# Substitutions in a minibinder against an HxlR family regulator

The target is an HxlR family transcriptional regulator from Bacteroidota.

Target sequence: MIIEGEHKAYKIDENIYHCGTSVTMSFIGGKWKCVVLWYLRNGSLRFSELKRLSPYITEKMLSIQLKALQADGLIDRKSYGEKAPFRVQYTLTPFGESLIPVIEVITKWGTTLANKKGEIVDVQ

Starting binder sequence: MSSPEEEFEAFAEAIFDRFENDMDAVIKAHKKGDEKKAEKLAKKLPKDAEKSLDELTKEFEEYLKKMS

Here is the predicted structure of the unmutated complex.
């Protein structure tokens, strides 16, 4: 079962994970770039939407990761609207899209592990 | 002296260091404008990641046996 979003999570031992990507990346700590790429796979998202999908990342750390992904050419940041405050959205570049197949592999592995060794719980 | 937990964590770190290095190589090629190399390396990533994660699964299962 694939879990993404604000109200359900995988629980493995004492740890809570909001997606299979985060389960895999927990083994090497601090690898939020892949988590962000995973959430952007289906279209553009705002900062607040990414933050809600990744509740345990701080806003400061999310901002750092988005800047790094943009610097690496993996995402674009776009402003929308006719007047302030403008909406800002992040979207994958074509290069960023080319990395989604490997993100899918690591997410599937983490999802499989969480379903075998963990449980699905309600959060908040 | 290392515990089974510390040994597994070191193995996992090595697997993910390899993954990170492979990702960095793709990004580096893209930043240099070598799109043929970036595409070639990006196409390799899923298969290499799958093999590495299969190894990690086997080591994790062995770790769990040691903890039982």
């Amino acid at each position: 079962m694939i879990i993404e979003g604000e109200h359900k999570a995988y629980k493995i031992d004492e740890n809570i994970y909001h997606c299979g990507t985060s389960v895999t990346m927990s083994f090497i700590g601090g690898k939020w770039k892949c988590v962000v790429l995973w959430y952007l796979r289906n279209g553009s998202l705002r900062f607040s939407e990414l933050k809600r999908l990744s509740p345990y990342i701080t806003e400061k750390m999310l901002s750092i990761q988005l800047k790094a992904l943009q610097a690496d050419g993996l995402i674009d940041r776009k402003s929308y609207g006719e007047k302030a405050p403008f909406r800002v959205q992040y979207t994958l570049t074509p290069f960023g899209e080319s990395l989604i197949p490997v993100i899918e592999v690591i997410t599937k592995w983490g999802t499989t592990l969480a379903n075998k060794k963990g449980e699905i719980v309600d959060v908040q | 002296m290392s515990s089974p937990e510390e040994e597994f964590e070191a193995f996992a770190e090595a697997i993910f260091d390899r993954f990170e290095n492979d990702m960095d190589a793709v990004i580096k090629a893209h930043k240099k404008g070598d799109e043929k190399k970036a595409e070639k390396l990006a196409k390799k990533l899923p298969k290499d990641a799958e093999k590495s994660l299969d190894e990690l699964t086997k080591e994790f299962e062995e770790y769990l046996k040691k903890m039982s």

Every structure and effect described here comes from computational prediction, not measurement.

Trial 1. M23→R + L53→M replaces a binder methionine resting on target L99 and a leucine that meets target V105 and W109. The pair is predicted to bind far worse than the starting design, and no reliable binding arrangement emerges. A charge beside nonpolar L99 may be costly, but either substitution could be responsible.

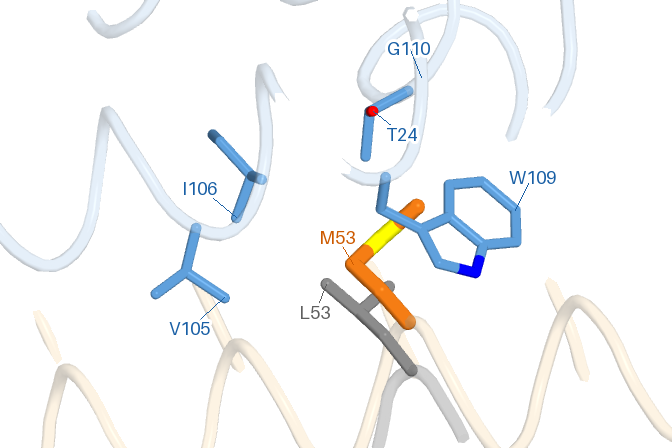
L53→M overlaid on the earlier pose near target V105, I106 and W109, with the old side chain gray, the new one orange and target residues blue. Dashes in these pictures mark polar contacts in a single prediction; a bond that most other predictions lack is treated as absent in the text.

Trial 2. P46→A, again made in the starting design, removes a proline lying against target P101 and V102. The predicted effect is negative. Alanine touches the same residues, so the loss may reflect the shape of proline's ring or its restraint of the backbone.

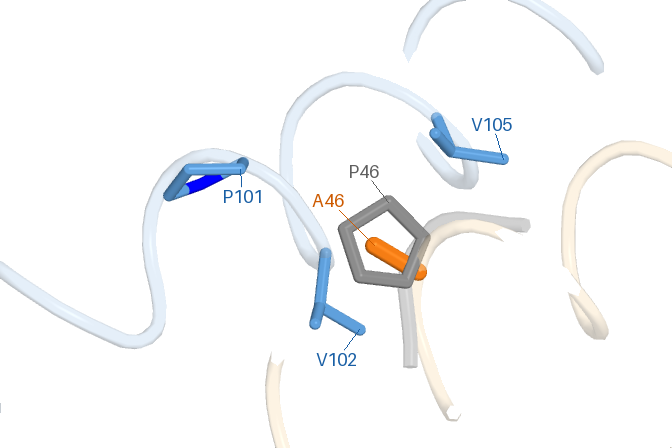
P46→A beside target P101, V102 and V105.

Trial 3. E5→D + F60→Y alters a glutamate with no lasting target contact and a phenylalanine against target L113 and K117. This is expected to help, and it becomes the best design so far. Binder D5 still has no steady partner, while Y60 keeps only the contact with L113. Tyrosine adds a hydroxyl to the ring, but the contacts do not explain the gain.

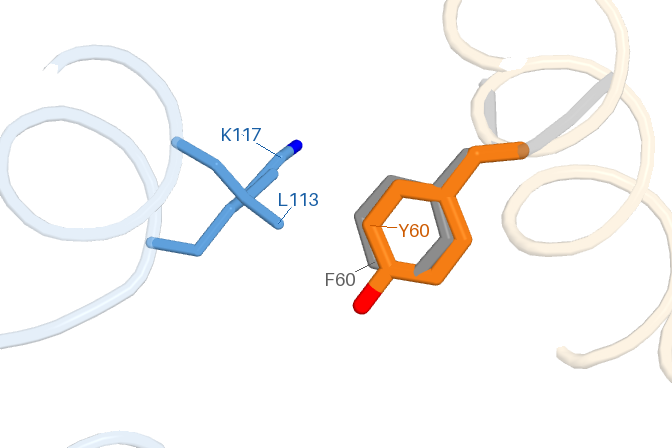
F60→Y beside target L113 and K117.

Trial 4. F16→V + H30→V + L45→D changes the residues covering target T24, F27 and I28 (binder F16), F95 (binder H30) and V102 (binder L45). The predicted loss is large, with the binder's placement left uncertain. Removing rings and putting a charge against a valine probably both weaken hydrophobic packing.

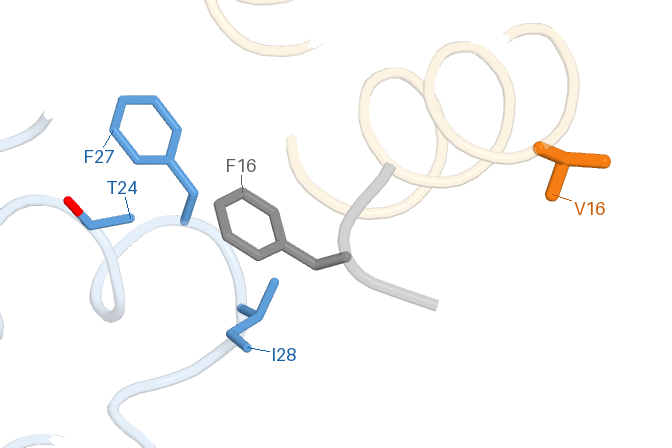
F16→V overlaid on the earlier pose near target T24, F27 and I28.

Trial 5. A49→L + Y60→F enlarges an alanine that grazes target V102 and V105, and strips the hydroxyl from the ring on target L113. Predicted binding is about unchanged, so neither is kept. Binder L49 sits against target V102, V105 and I106, F60 regains target K117, and binder E61 forms a salt bridge with target K116. The substitutions may both be neutral, or they may cancel.

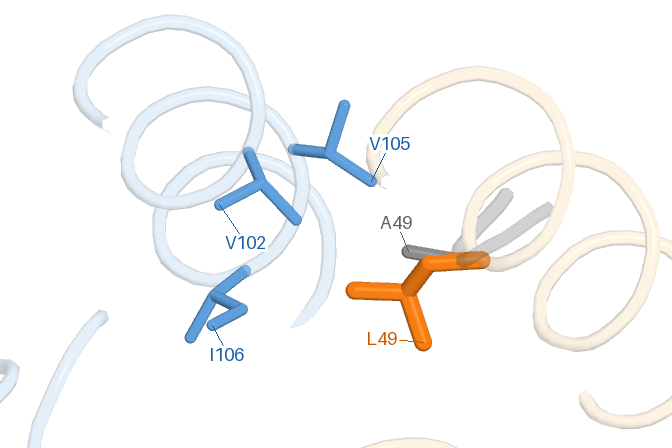
A49→L beside target V102, V105 and I106.

Trial 6. E50→L + L53→I replaces a glutamate at the edge of target V105 and a leucine that holds target W109 through packing and a backbone hydrogen bond. Together they are predicted to diminish binding sharply, and no dependable complex results. Isoleucine branches closer to the backbone than leucine and may fit W109 poorly, though its effect is not isolated.

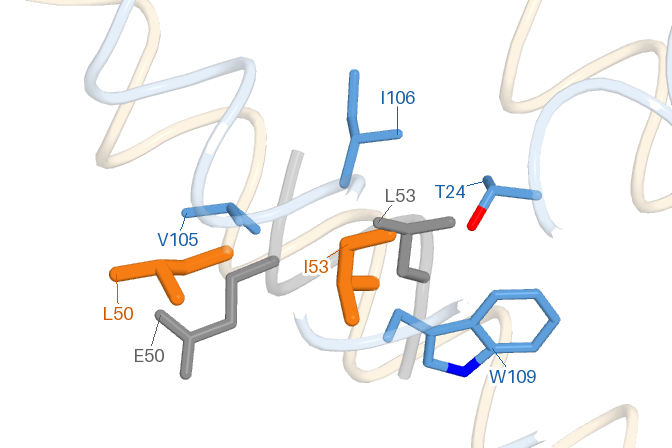
E50→L + L53→I near target V105, I106 and W109.

Trial 7. H30→Y + K31→N changes the histidine on target F95 and the lysine that makes a salt bridge with target D72. This is expected to hurt badly. The new contacts cannot be assigned, but asparagine is short and neutral, so losing the charge pair is a plausible contributor.

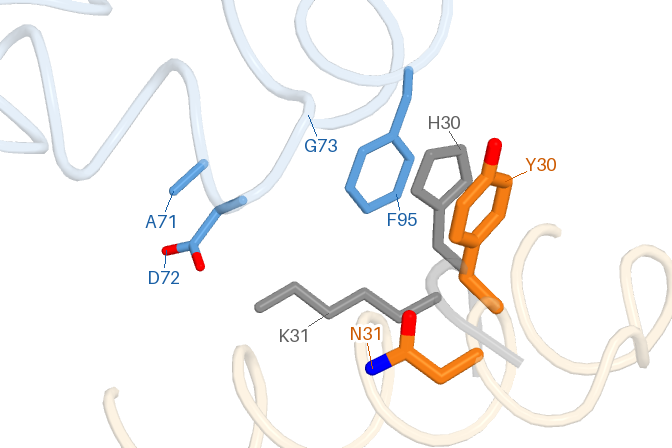
H30→Y + K31→N overlaid on the earlier pose near target D72 and F95.

Trial 8. E9→K reverses a charge at a binder position with no consistent target partner. The variant is predicted to bind worse. Lysine finds no partner either, and binder M23 gains contact with target L99, so the contacts offer no explanation. Longer-range electrostatics may be involved.

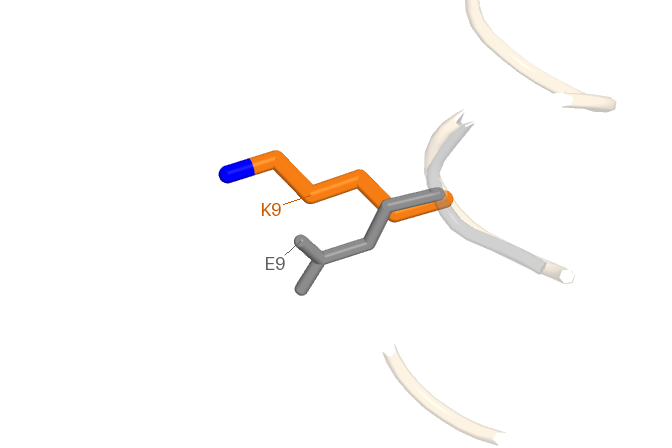
E9→K, with no target residue close enough to draw.

Trial 9. P46→E + L53→Y replaces the proline on target P101 and V102 and the leucine on target W109. A large predicted loss follows, without a trustworthy bound structure. Glutamate may be too polar for its patch, tyrosine too bulky for its own, or both.

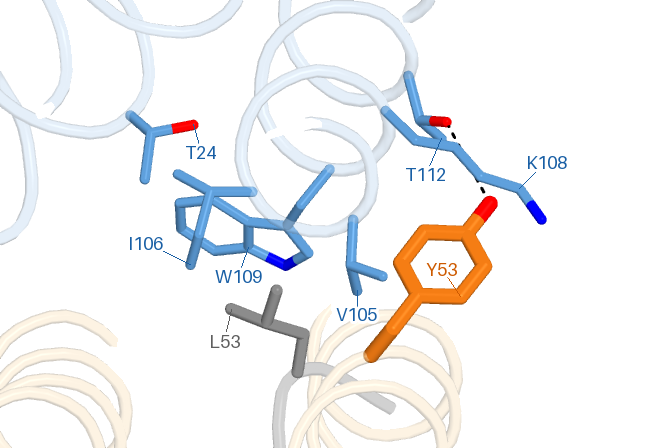
L53→Y near target V105, I106, K108 and W109.

Trial 10. F16→V + I27→K exchanges the ring on target T24, F27 and I28 and the isoleucine against target D72 and F95. The predicted effect is strongly negative, and the binder has no well-defined position. Lysine could in principle pair with D72, but lost nonpolar packing probably outweighs any such attraction.

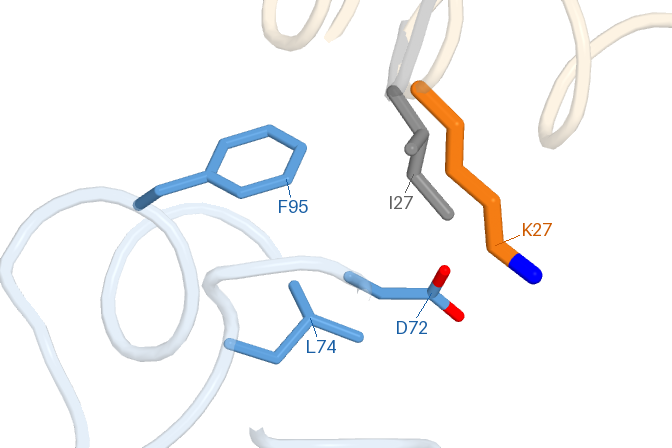
I27→K near target D72, L74 and F95.

Trial 11. P46→M puts a long, flexible side chain where proline meets target P101 and V102. It is predicted to bind far worse. Methionine keeps both contacts and reaches target V105, yet binder L53 loses its backbone hydrogen bond to target W109. The extra bulk may shift the binder's second helix.

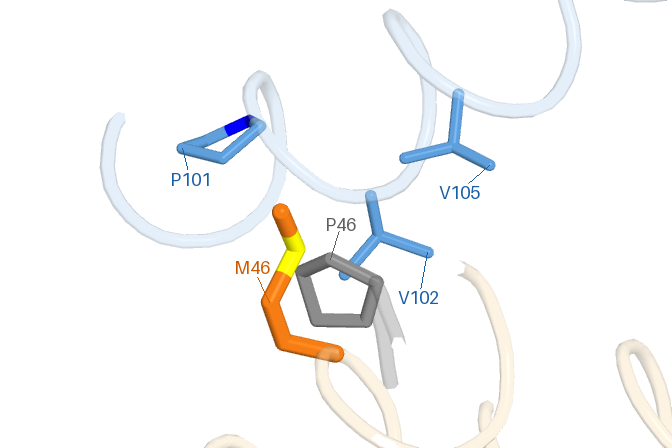
P46→M beside target P101, V102 and V105.

Trial 12. F19→L + H30→R + Y60→F alters the rings on target C34, V102 and I106 (binder F19), F95 (binder H30) and L113 (binder Y60). The combination is expected to hurt greatly. Binder R30 and F60 keep their partners, whereas L19 no longer holds any. That makes the missing ring at position 19 the leading suspect, although it is not tested alone.

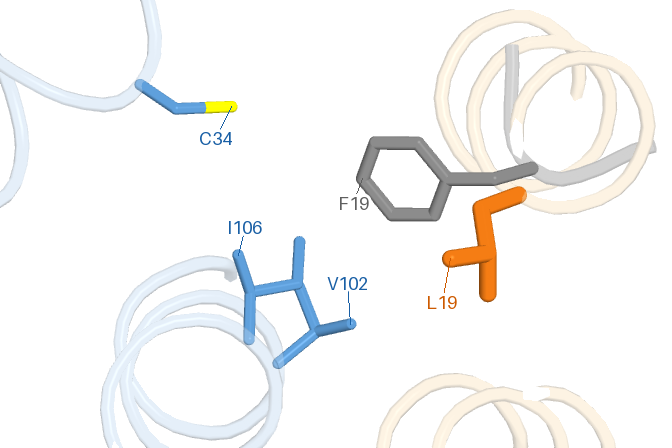
F19→L near target C34, V102 and I106.

Trial 13. H30→Y + L53→I combines substitutions at the histidine on target F95 and the leucine on target W109. The result is a large predicted loss, with no convincing placement on the target. Each also appears in an earlier losing pair, which suggests sensitivity to side-chain shape without showing which position matters more.

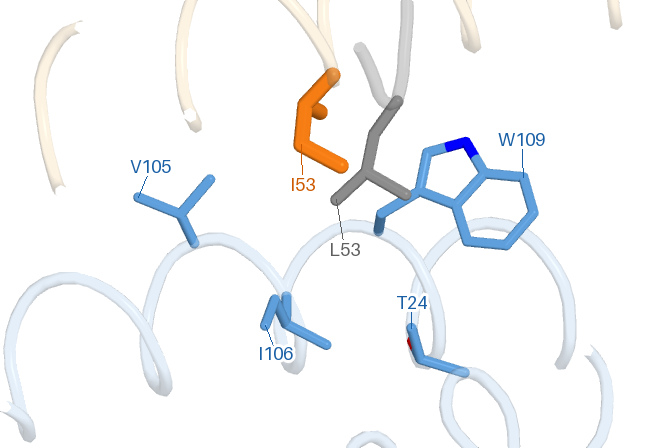
L53→I near target T24, V105, I106 and W109.

Trial 14. P46→V places a small branched side chain where proline touches target P101 and V102. It is predicted to diminish binding, although valine retains both contacts. Since alanine and methionine also fall short, nonpolar character seems insufficient here, and proline's compact, rigid ring is probably what suits the site.

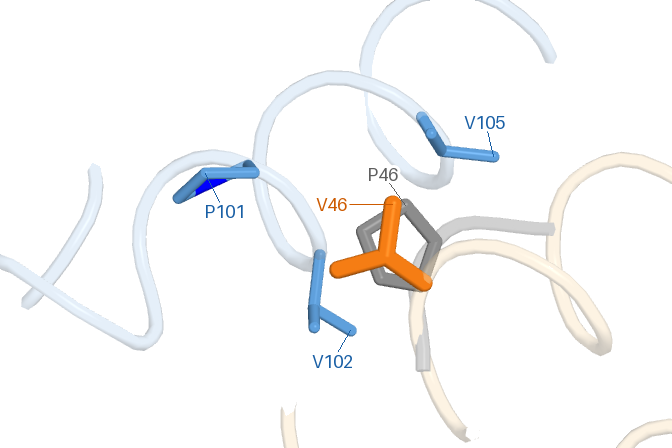
P46→V beside target P101, V102 and V105.

Trial 15. A49→L alone enlarges the alanine that only brushes target V102 and V105. It is predicted to boost binding and joins the best design so far. Leucine settles against target V102, V105 and I106, probably filling a hydrophobic gap. This design differs from that of trial 5 only in having Y60, so tyrosine appears preferable to phenylalanine there.

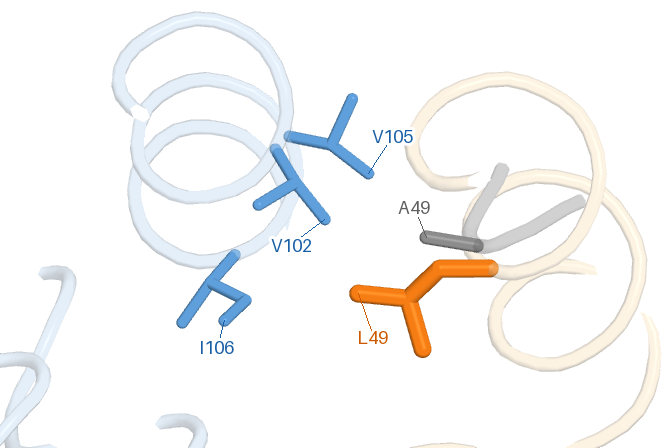
A49→L beside target V102, V105 and I106.

Trial 16. A12→R + V26→I + E50→K changes an alanine skimming target F27 and I28, a valine on target F95, and a glutamate just reaching target V105. The predicted effect is positive, and all three are carried forward. Binder R12 lies against target F27 and hydrogen bonds to its backbone, while binder I26 spans target F95 and L99. K50 remains peripheral. Elsewhere, binder F16 gains target G30, while binder M23 and L49 lose target L99 and V102, respectively. The hydrogen bond and isoleucine's greater reach may both contribute, but their shares are unknown.

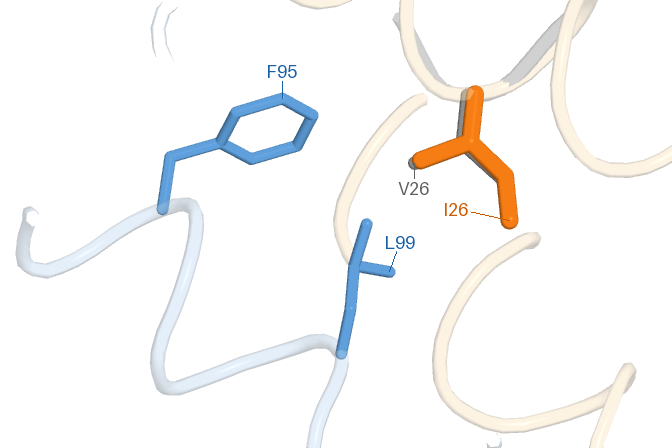
V26→I beside target F95 and L99.

Trial 17. Y60→I + L64→D replaces the tyrosine, now against target F27 and L113, and a leucine in faint contact with target K117. The variant is predicted to bind much worse than the best design so far, and its binding mode is unresolved. Isoleucine may not cover the surface the ring does, and aspartate may destabilize the helix.

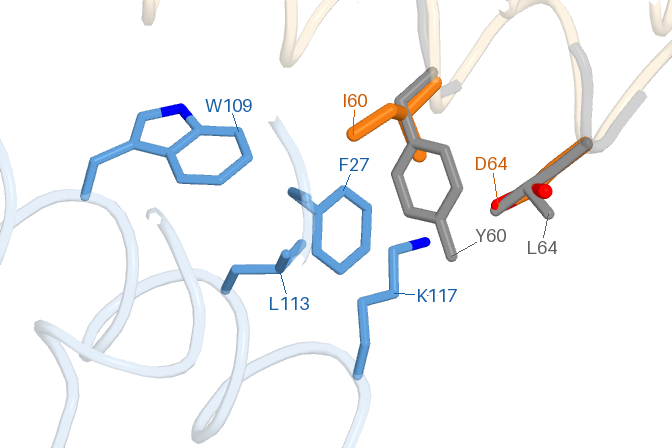
Y60→I + L64→D overlaid on the earlier pose near target F27, W109, L113 and K117.

Trial 18. K50→I + E61→W swaps a lysine grazing target V105 and a glutamate salt-bridged to target K117 for hydrophobic residues. This is expected to hurt severely. No reliable contacts can be read, but tryptophan cannot maintain the salt bridge, which may account for part of the loss.

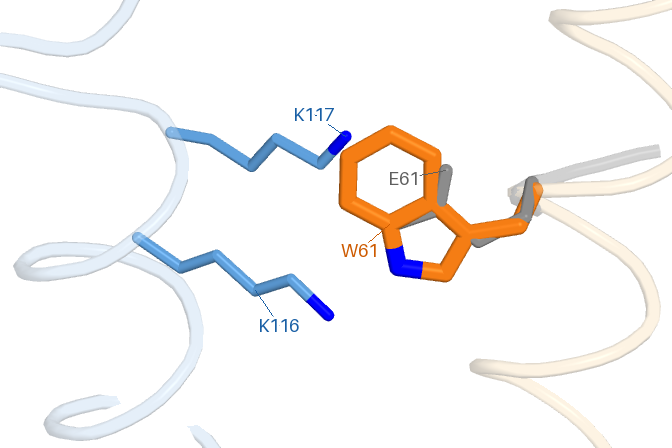
E61→W overlaid on the earlier pose near target K116 and K117.

The best design overall comes from trial 16. It carries E5→D + A12→R + V26→I + A49→L + E50→K + F60→Y and is predicted to bind far better than the start, with a confidently modelled interface.

Final binder sequence: MSSPDEEFEAFREAIFDRFENDMDAIIKAHKKGDEKKAEKLAKKLPKDLKKSLDELTKEYEEYLKKMS

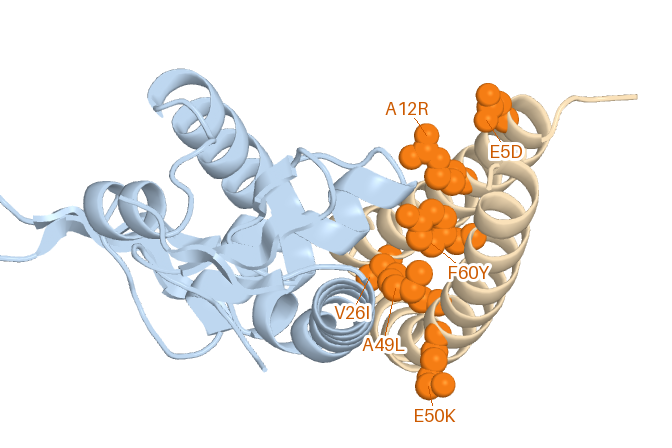
The final complex, with the target pale blue, the binder pale orange and side chains that differ from the start as orange spheres.

For this target, the predictions favor a closely fitted hydrophobic face. On the binder's first helix, that means aromatic F16 against target I28 to G30, aromatic F19 against target C34, V102 and I106, and I26, I27 and H30 around target F95. On the second, it means nonpolar L45 and compact P46 at target V102, leucine at 49 against target V105 and I106, leucine at 53 against target W109, and tyrosine at 60 against target F27 and L113. Polar contacts complete the interface: binder R12 and T57 hydrogen bond to target F27 and W109, and binder K31 and E61 pair with target D72 and K117.

The evidence is most direct for binder P46, L49 and Y60, while the other interface preferences rest on combined substitutions or modelled contacts. The predictions disfavor replacing P46 or placing lysine at binder position 9. Less certainly, they disfavor shrinking the aromatic residues, reshaping L53, putting charges on nonpolar patches and removing the salt bridges.